User: The target is 7,8-dihydroneopterin aldolase.

Target sequence: MPSSAPRSTPDRITVHGLTGHGYHGVYPPEREHGQTFRVDAVLELDTAPAAAGDDLTLTVHYGELAQQLHALLVGEPVDLLETLAQRLADCCLAYPVVDAVEITVHKPEVDLGVPADDVTVAIRRERQ

Starting nanobody: QVQLVESGGGLVQPGGSLRLSCAASGFTFSRAFMTWVRQAPGKGPEWIATIFPNDFALYDDSTKGRFTISRDNAKNTLYLQMTSLKPEDTALYYCAKVRLPPEPYLADDIDYRGPGTQVTVSS

A model of the two together, with the target as the first chain:
């Protein structure tokens, strides 16, 4: 009888600490002067087919992805980090081999009026 | 309001060259993803190239090496330089402002497009 296959941790490709100067936010000084944003993107996929054939077309070209994610950081501003994170996730999921993505957006220069190192928004999105 | 207006199309012989322009207004041009798309009669839209806010550019394989996307942020103008034109390049060419750039054949990602400029390649 076939049994359920055991669940395994999916393979991952990660773009860590991608930074750009962006103008996202609702507060006028953020829109006018901008700030550094930092992104971590963790892509879940099956890497075995690409490795079997040494075939770039079966994986993610992370150099191109990094340019696309960076362009979103430095591009047209949005009001919410949640919106920015969603757009970054959409960019990753545009690669057909990517089954899911986790995006973390950091604002390390944020001024909360109290001491804090950072504010982050983290999301997970899966291929529909 | 966002406006995109293409120009520079026309009739050209095979092997010729054209430079298309797209004048843009109503948004911060330097921060946008800008795309060229073409559509021949009886066919669906075909993505040609996208230029990013960070000036990175991606091209469809079929026109790579013959077509070059560029822009002048001071003039709010997008360009497509076409060379070695073939009859199969005959189409309506339009520029588009897109939300999610790498694969504009995903039509849901086009925010705004222009009316287009006709390119006809024939003897």
């Amino acid at each position: 009888m076939p049994s359920s296959a055991p669940r395994s941790t999916p393979d991952r490709i990660t773009v860590h600490g991608l930074t750009g100067h962006g103008y996202h936010g609702v507060y006028p000084p953020e829109r006018e002067h901008g700030q550094t944003f930092r992104v971590d993107a963790v892509l879940e996929l099956d890497t075995a087919p690409a490795a079997a054939g040494d075939d770039l077309t079966l994986t993610v070209h992370y150099g191109e992805l990094a340019q696309q994610l960076h362009a979103l950081l430095v591009g047209e501003p949005v009001d919410l980090l949640e919106t920015l994170a969603q757009r970054l996730a959409d960019c990753c999921l545009a690669y057909p081999v990517v089954d899911a993505v986790e995006i973390t957006v950091h604002k390390p220069e944020v001024d909360l009026g109290v001491p804090a190192d950072d504010v982050t928004v983290a999301i997970r999105r899966e291929r529909q | 309001q966002v406006q995109l207006v293409e120009s520079g199309g026309g009739l050209v012989q095979p092997g010729g060259s054209l430079r298309l322009s797209c004048a843009a207004s109503g948004f911060t041009f330097s921060r946008a993803f800008m795309t060229w798309v073409r559509q021949a009669p009886g066919k669906g839209p075909e993505w040609i190239a996208t230029i990013f806010p960070n000036d990175f550019a991606l091209y469809d394989d079929s026109t790579k090496g013959r077509f070059t996307i560029s822009r002048d942020n001071a003039k709010n103008t997008l360009y497509l330089q076409m060379t070695s034109l073939k009859p199969e390049d005959t189409a309506l060419y339009y520029c588009a402002k897109v939300r999610l750039p790498p694969e504009p054949y995903l039509a849901d990602d086009i925010d705004y497009r222009g009316p287009g400029t006709q390119v006809t390649v024939s003897s």

All structures here, and all verdicts on binding, are computed rather than measured.

The first round swaps the binder's Phe27 to His and Phe52 to Ser, numbering sequentially along each chain. Phe27 in CDR1 grazes target Glu76, while Phe52 in CDR2 rests against target Gln67, Gln68 and Ala71. Is predicted binding worse or better?

Advisor: Far worse, and the variant has no reliable modelled pose. Tiny serine probably cannot cover the helical surface that Phe52 does, though the two swaps cannot be judged apart. The starting sequence remains the working design.

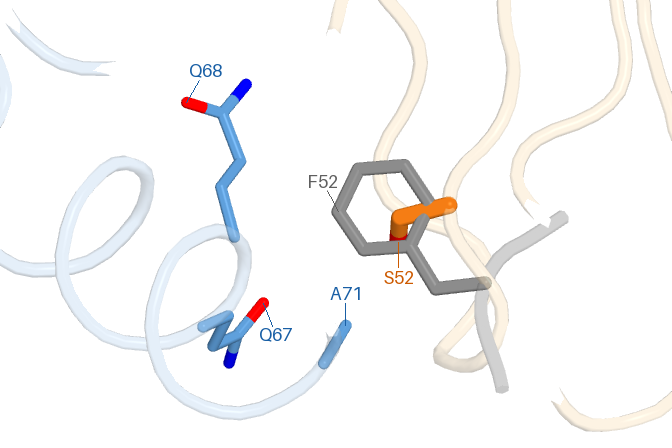
Phe52 to Ser, with the old side chain gray, the new one orange, and target Gln67, Gln68 and Ala71 blue. These views use one predicted model apiece and draw its polar contacts as dashes; the description keeps to bonds found in a majority of the models.

User: Binder Arg31 in CDR1 lies against target Tyr23, Gly75 and Glu76, and shares a backbone-to-backbone hydrogen bond with Glu76. If we swap Arg31 to Tyr, should we expect improvement?

Advisor: No, expect no meaningful change. Tyrosine keeps target Gly75 and Glu76 and reaches Pro77, but lacks the Tyr23 contact and the hydrogen bond. The new packing along this loop may offset those losses. Arg31 stays.

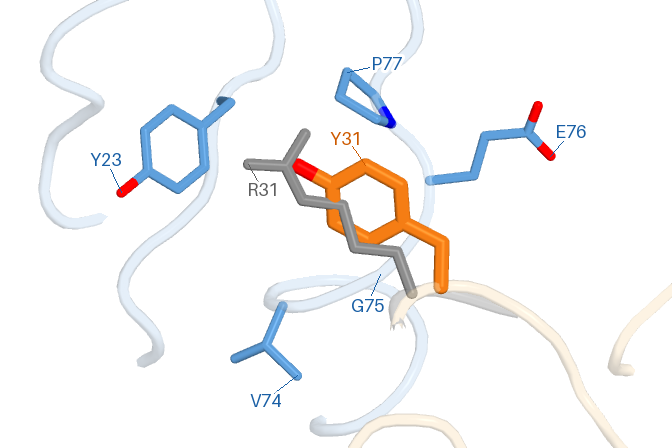
Arg31 to Tyr, beside target Tyr23, Gly75, Glu76 and Pro77.

User: Binder Leu100 in CDR3 only brushes target Arg87, Asp90 and Cys91. Should I prioritize Leu100 to Ile when choosing which binders to make?

Advisor: There is no particular reason to, since predicted binding is about the same. Isoleucine makes only faint contact with target Arg87. With so little packing at stake, the side chain's branching probably matters little. The working design keeps leucine.

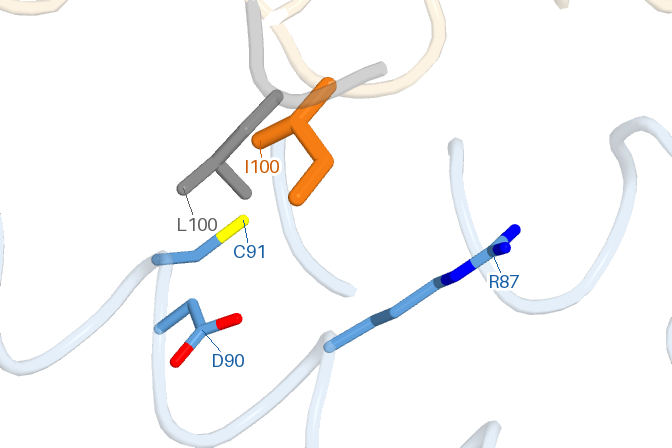
Leu100 to Ile, near target Arg87, Asp90 and Cys91.

User: Binder Ala32 in CDR1 just reaches target Glu76. Is modelled binding gained or reduced with Ala32 to Lys?

Advisor: Reduced, and the binder cannot be placed with confidence. A positive charge near glutamate looks attractive, but a long side chain may not fit where alanine's methyl group sits. Ala32 is retained.

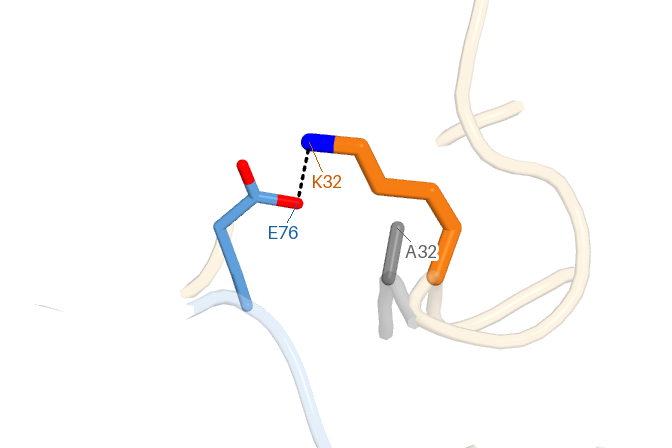
Ala32 to Lys, with target Glu76.

User: Binder Leu58 in CDR2 leans on target Glu64. Is predicted binding worse or better with Leu58 to Gln?

Advisor: Far better. Glutamine exchanges that contact for a hydrogen bond to target Gln68, one turn along the helix. An amide probably suits this polar patch better than leucine, which offers its neighbours no side-chain hydrogen bonds. Gln58 enters the working design.

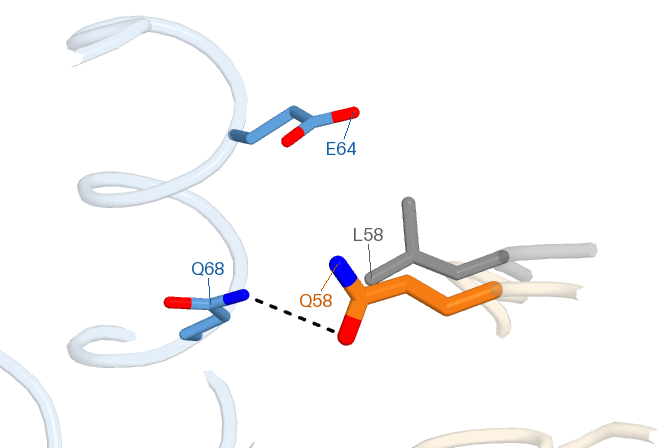
Leu58 to Gln, beside target Glu64 and Gln68.

User: This round pairs Ala32 to Arg with Phe33 to Ala in the binder's CDR1. Ala32 skims target Glu76, and Phe33 sits on target Ala71 and Leu72. Should we expect the binder to improve?

Advisor: No, expect a steep decline. No trustworthy pose emerges. Removing the ring probably uncovers a hydrophobic patch on the target, and arginine may crowd position 32, as suspected for lysine. Either or both could be responsible, and neither is kept.

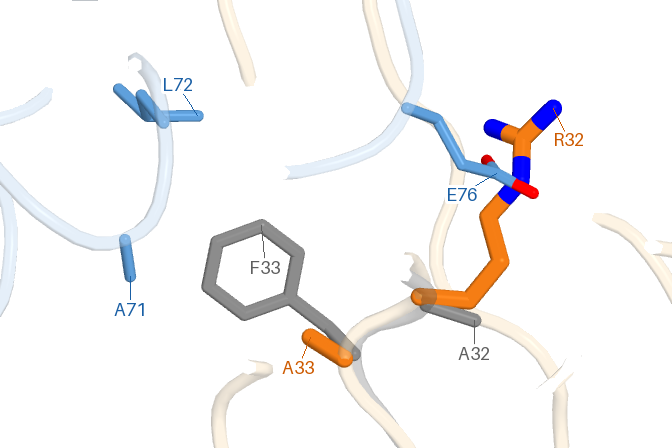
Phe33 to Ala and Ala32 to Arg, laid onto the earlier design's pose, with target Ala71, Leu72 and Glu76.

User: In the working design, binder Leu100 now rests against target Arg87. Does Leu100 to Asn deserve priority?

Advisor: Not particularly; binding is expected to stay about level. Asparagine only grazes target Arg87. Since both isoleucine and a polar residue are tolerated, this position seems to contribute little. Leu100 stays.

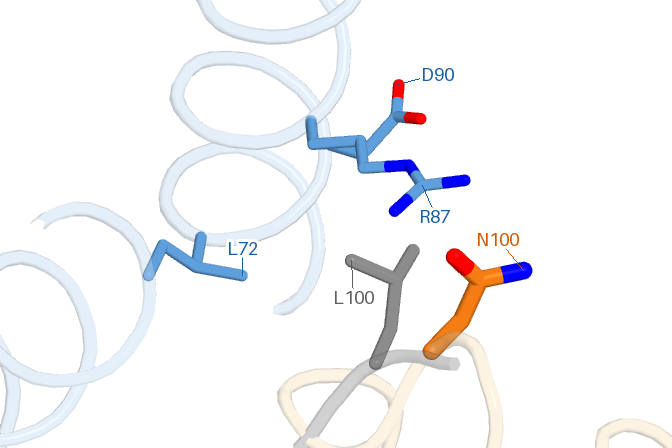
Leu100 to Asn, near target Leu72, Arg87 and Asp90.

User: Binder Asn54 in CDR2 hydrogen-bonds to the target's Gln67 backbone and to its Gln67 and His70 side chains, and also contacts Ala71. Is computed binding gained or reduced with Asn54 to Leu?

Advisor: Sharply reduced, with no dependable pose to inspect. Leucine is similar in size, but its side chain can neither donate nor accept hydrogen bonds, so losing that network is the likely cause. The working design keeps Asn54.

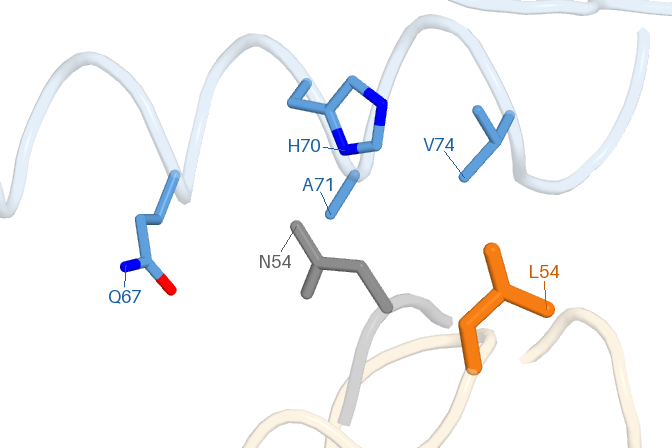
Asn54 to Leu, with target Gln67, His70, Ala71 and Val74.

User: Next come the binder swaps Phe52 to Leu and Pro102 to Val. Phe52 covers target Gln67, Gln68 and Ala71, and Pro102 in CDR3 meets target Ala94. Is predicted binding worse or better with the pair?

Advisor: Better. Leu52 lets go of target Gln67 but holds Gln68 and Ala71, while Val102 keeps target Ala94 and adds Gln68 and Cys91. Leucine may preserve enough hydrophobic cover while valine broadens the CDR3 contact, but neither can be credited alone. Both join the working design.

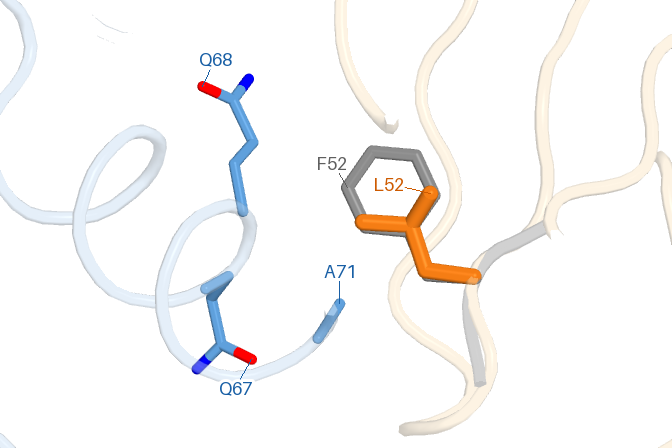
Phe52 to Leu, beside target Gln67, Gln68 and Ala71.

User: Binder Pro53 in CDR2 lies against target Gly75, and binder Val102 against target Gln68, Cys91 and Ala94. If we introduce Pro53 to Thr and Val102 to Thr, should we expect improvement?

Advisor: No, expect much the same binding. Thr53 retains target Gly75 and hydrogen-bonds to the Ala71 backbone, while Thr102 keeps only target Ala94. Negative charges also draw together, binder Glu103 near target Glu64 and binder Asp111 near target Glu76. The new bond may balance the lost packing and added repulsion. Neither swap carries forward.

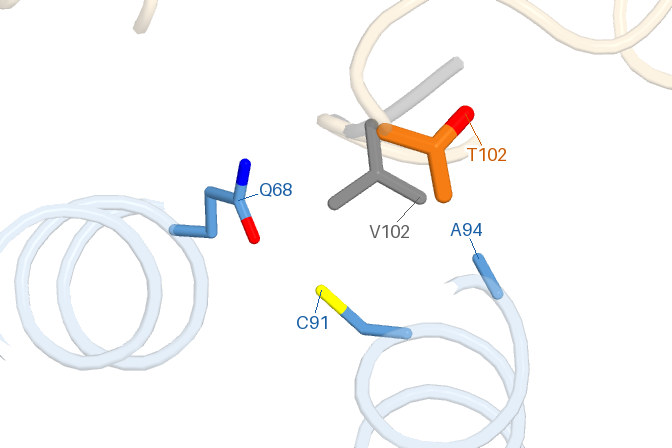
Val102 to Thr, with target Gln68, Cys91 and Ala94.

User: Binder Phe56 in CDR2 sits against target Glu64 and Gln67. Should I prioritize Phe56 to Tyr?

Advisor: Yes, predicted binding rises. Tyrosine touches the same target residues, so the contacts do not explain the gain. Its hydroxyl may simply be more at home in these polar surroundings. Tyr56 becomes part of the working design.

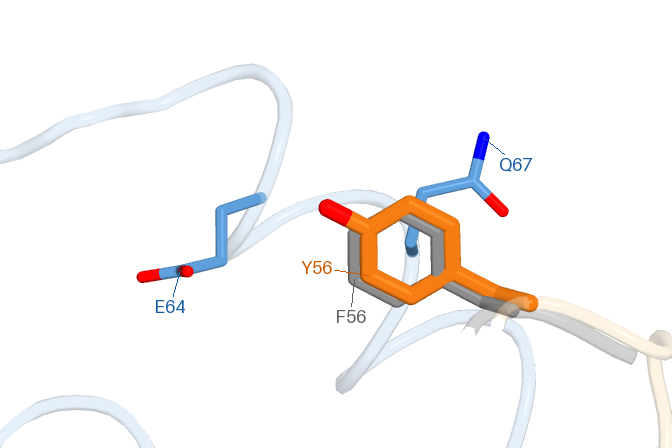
Phe56 to Tyr, beside target Glu64 and Gln67.

User: This round combines Asn54 to Leu with Gln58 to Pro in the binder. Asn54 hydrogen-bonds to target Gln67 and His70 and touches Ala71, while Gln58 bonds to target Gln68. Is modelled binding gained or reduced?

Advisor: Reduced. Leu54 merely brushes target His70, and Pro58 has no consistent contact. Binder Leu52, Pro53 and Tyr56 lose target Gln68, Gly75 and Glu64 respectively, although binder Pro101 picks up target Leu72. Without the amides, CDR2 appears to loosen from the helix. Leucine was already unfavorable alone, and proline's share is unclear. Both are dropped.

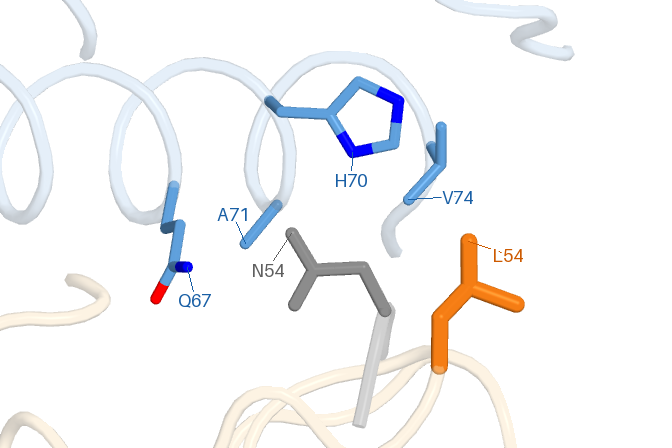
Asn54 to Leu, near target Gln67, His70, Ala71 and Val74.

User: Binder Pro101 in CDR3 nestles against target Gln68 and Cys91. Is binding predicted to be worse or better with Pro101 to Arg?

Advisor: Much worse. Arginine finds no stable partner on the target. Binder Gln58 gains a hydrogen bond to target Glu64, and both it and binder Val102 pack against target Gln68, apparently without compensating. Proline's compact ring probably fits this spot and helps shape the loop, and it stays.

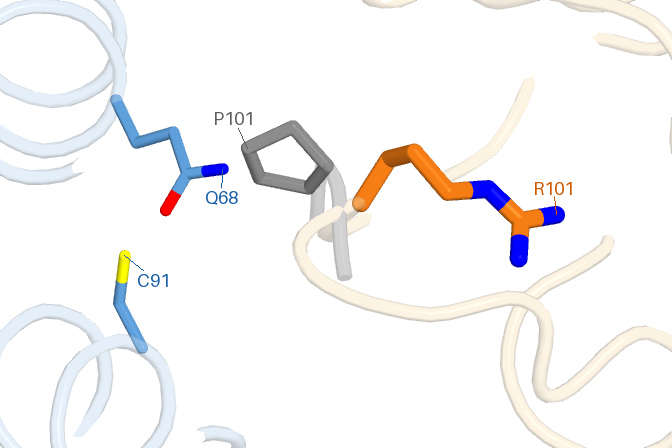
Pro101 to Arg, with target Gln68 and Cys91.

User: If we instead swap binder Pro101 to Val, at that same contact with target Gln68 and Cys91, should we expect improvement?

Advisor: No, expect a large decline. Valine hardly reaches target Gln68 and misses Cys91, though binder Gln58 adds packing against target Gln68. Being small and hydrophobic seems insufficient, which points to proline's ring and constrained backbone. The working design is unchanged.

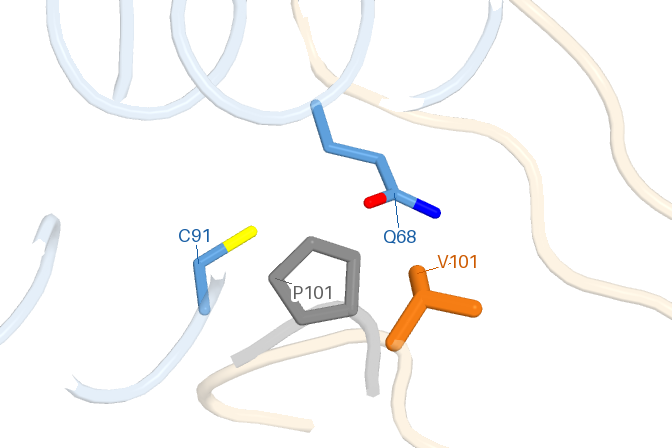
Pro101 to Val, beside target Gln68 and Cys91.

User: Binder Lys97 in CDR3 forms a salt bridge with target Glu76. Should Lys97 to Thr be a priority?

Advisor: No, deprioritize it; predicted binding falls. Short, neutral threonine makes no lasting target contact. Losing the charge pair probably costs more than a new contact between binder Pro101 and target Leu72 returns. Lys97 is retained.

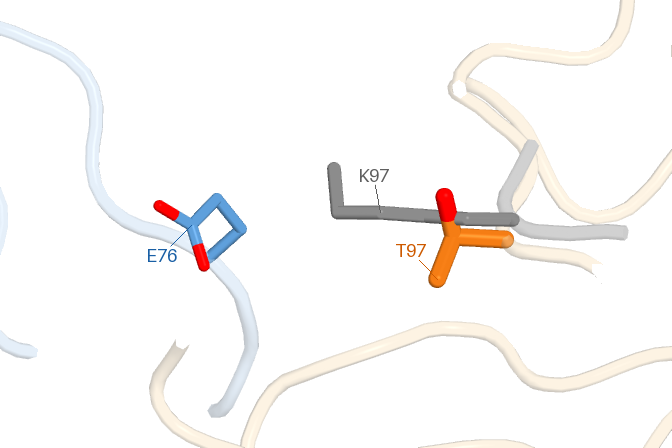
Lys97 to Thr, with target Glu76.

User: Binder Pro53 rests on target Gly75. Is computed binding gained or reduced with Pro53 to Tyr?

Advisor: Greatly reduced. Tyrosine hydrogen-bonds to target His70 and contacts Ala71 and Val74, and binder Pro101 gains target Ala71 and Leu72. However, binder Asn54 loses its bonds to target His70 and the Gln67 backbone, binder Leu52 loses target Gln68, and binder Asp111 approaches the like-charged target Glu76. The bulky ring seems to win its contacts by displacing more valuable ones. Pro53 stays.

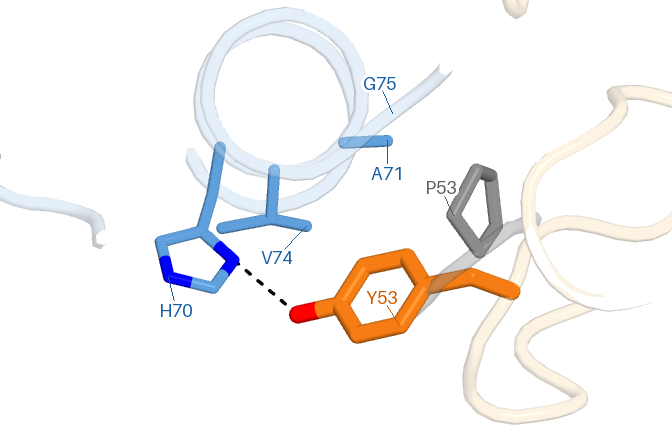
Pro53 to Tyr, near target His70, Ala71, Val74 and Gly75.

User: Which design is best overall?

Advisor: The working design carrying Phe52 to Leu, Phe56 to Tyr, Leu58 to Gln and Pro102 to Val. It is predicted to bind far better than the start, and its interface is modelled with confidence.

Final sequence: QVQLVESGGGLVQPGGSLRLSCAASGFTFSRAFMTWVRQAPGKGPEWIATILPNDYAQYDDSTKGRFTISRDNAKNTLYLQMTSLKPEDTALYYCAKVRLPVEPYLADDIDYRGPGTQVTVSS

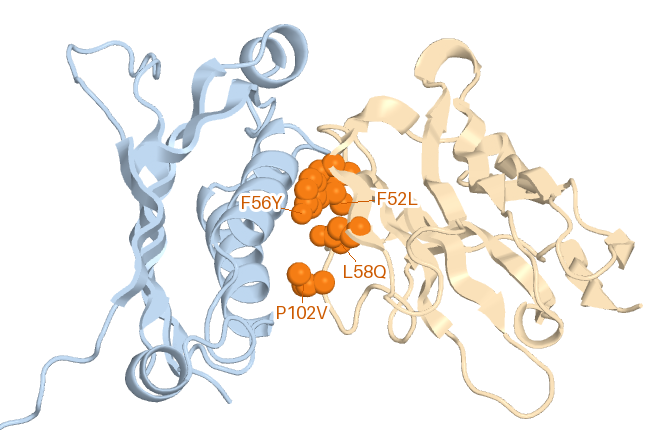
The whole final complex, with the target pale blue, the binder pale orange, and side chains that differ from the start as orange spheres.

User: What does this target want from a binder?

Advisor: Along the target helix from Glu64 to His70, the predictions favor polar partners: the hydrogen-bonding amides of binder Asn54 and Gln58, and tyrosine over phenylalanine at 56. Around target Ala71 and Leu72, they favor hydrophobic cover from binder Phe33 and Leu52. At target Glu76, they favor the positive charge of binder Lys97. Near target Cys91, binder position 101 does best as proline, with valine beside it at 102, although the benefit of Val102 and Leu52 is seen only jointly. Binder positions 31 and 100 tolerate the swaps tried.

The predictions argue against leucine at binder positions 54 and 58, long basic side chains at 32, and a bulky ring at 53. Very small residues at 33 or 52 also look risky, though that evidence comes only from paired swaps.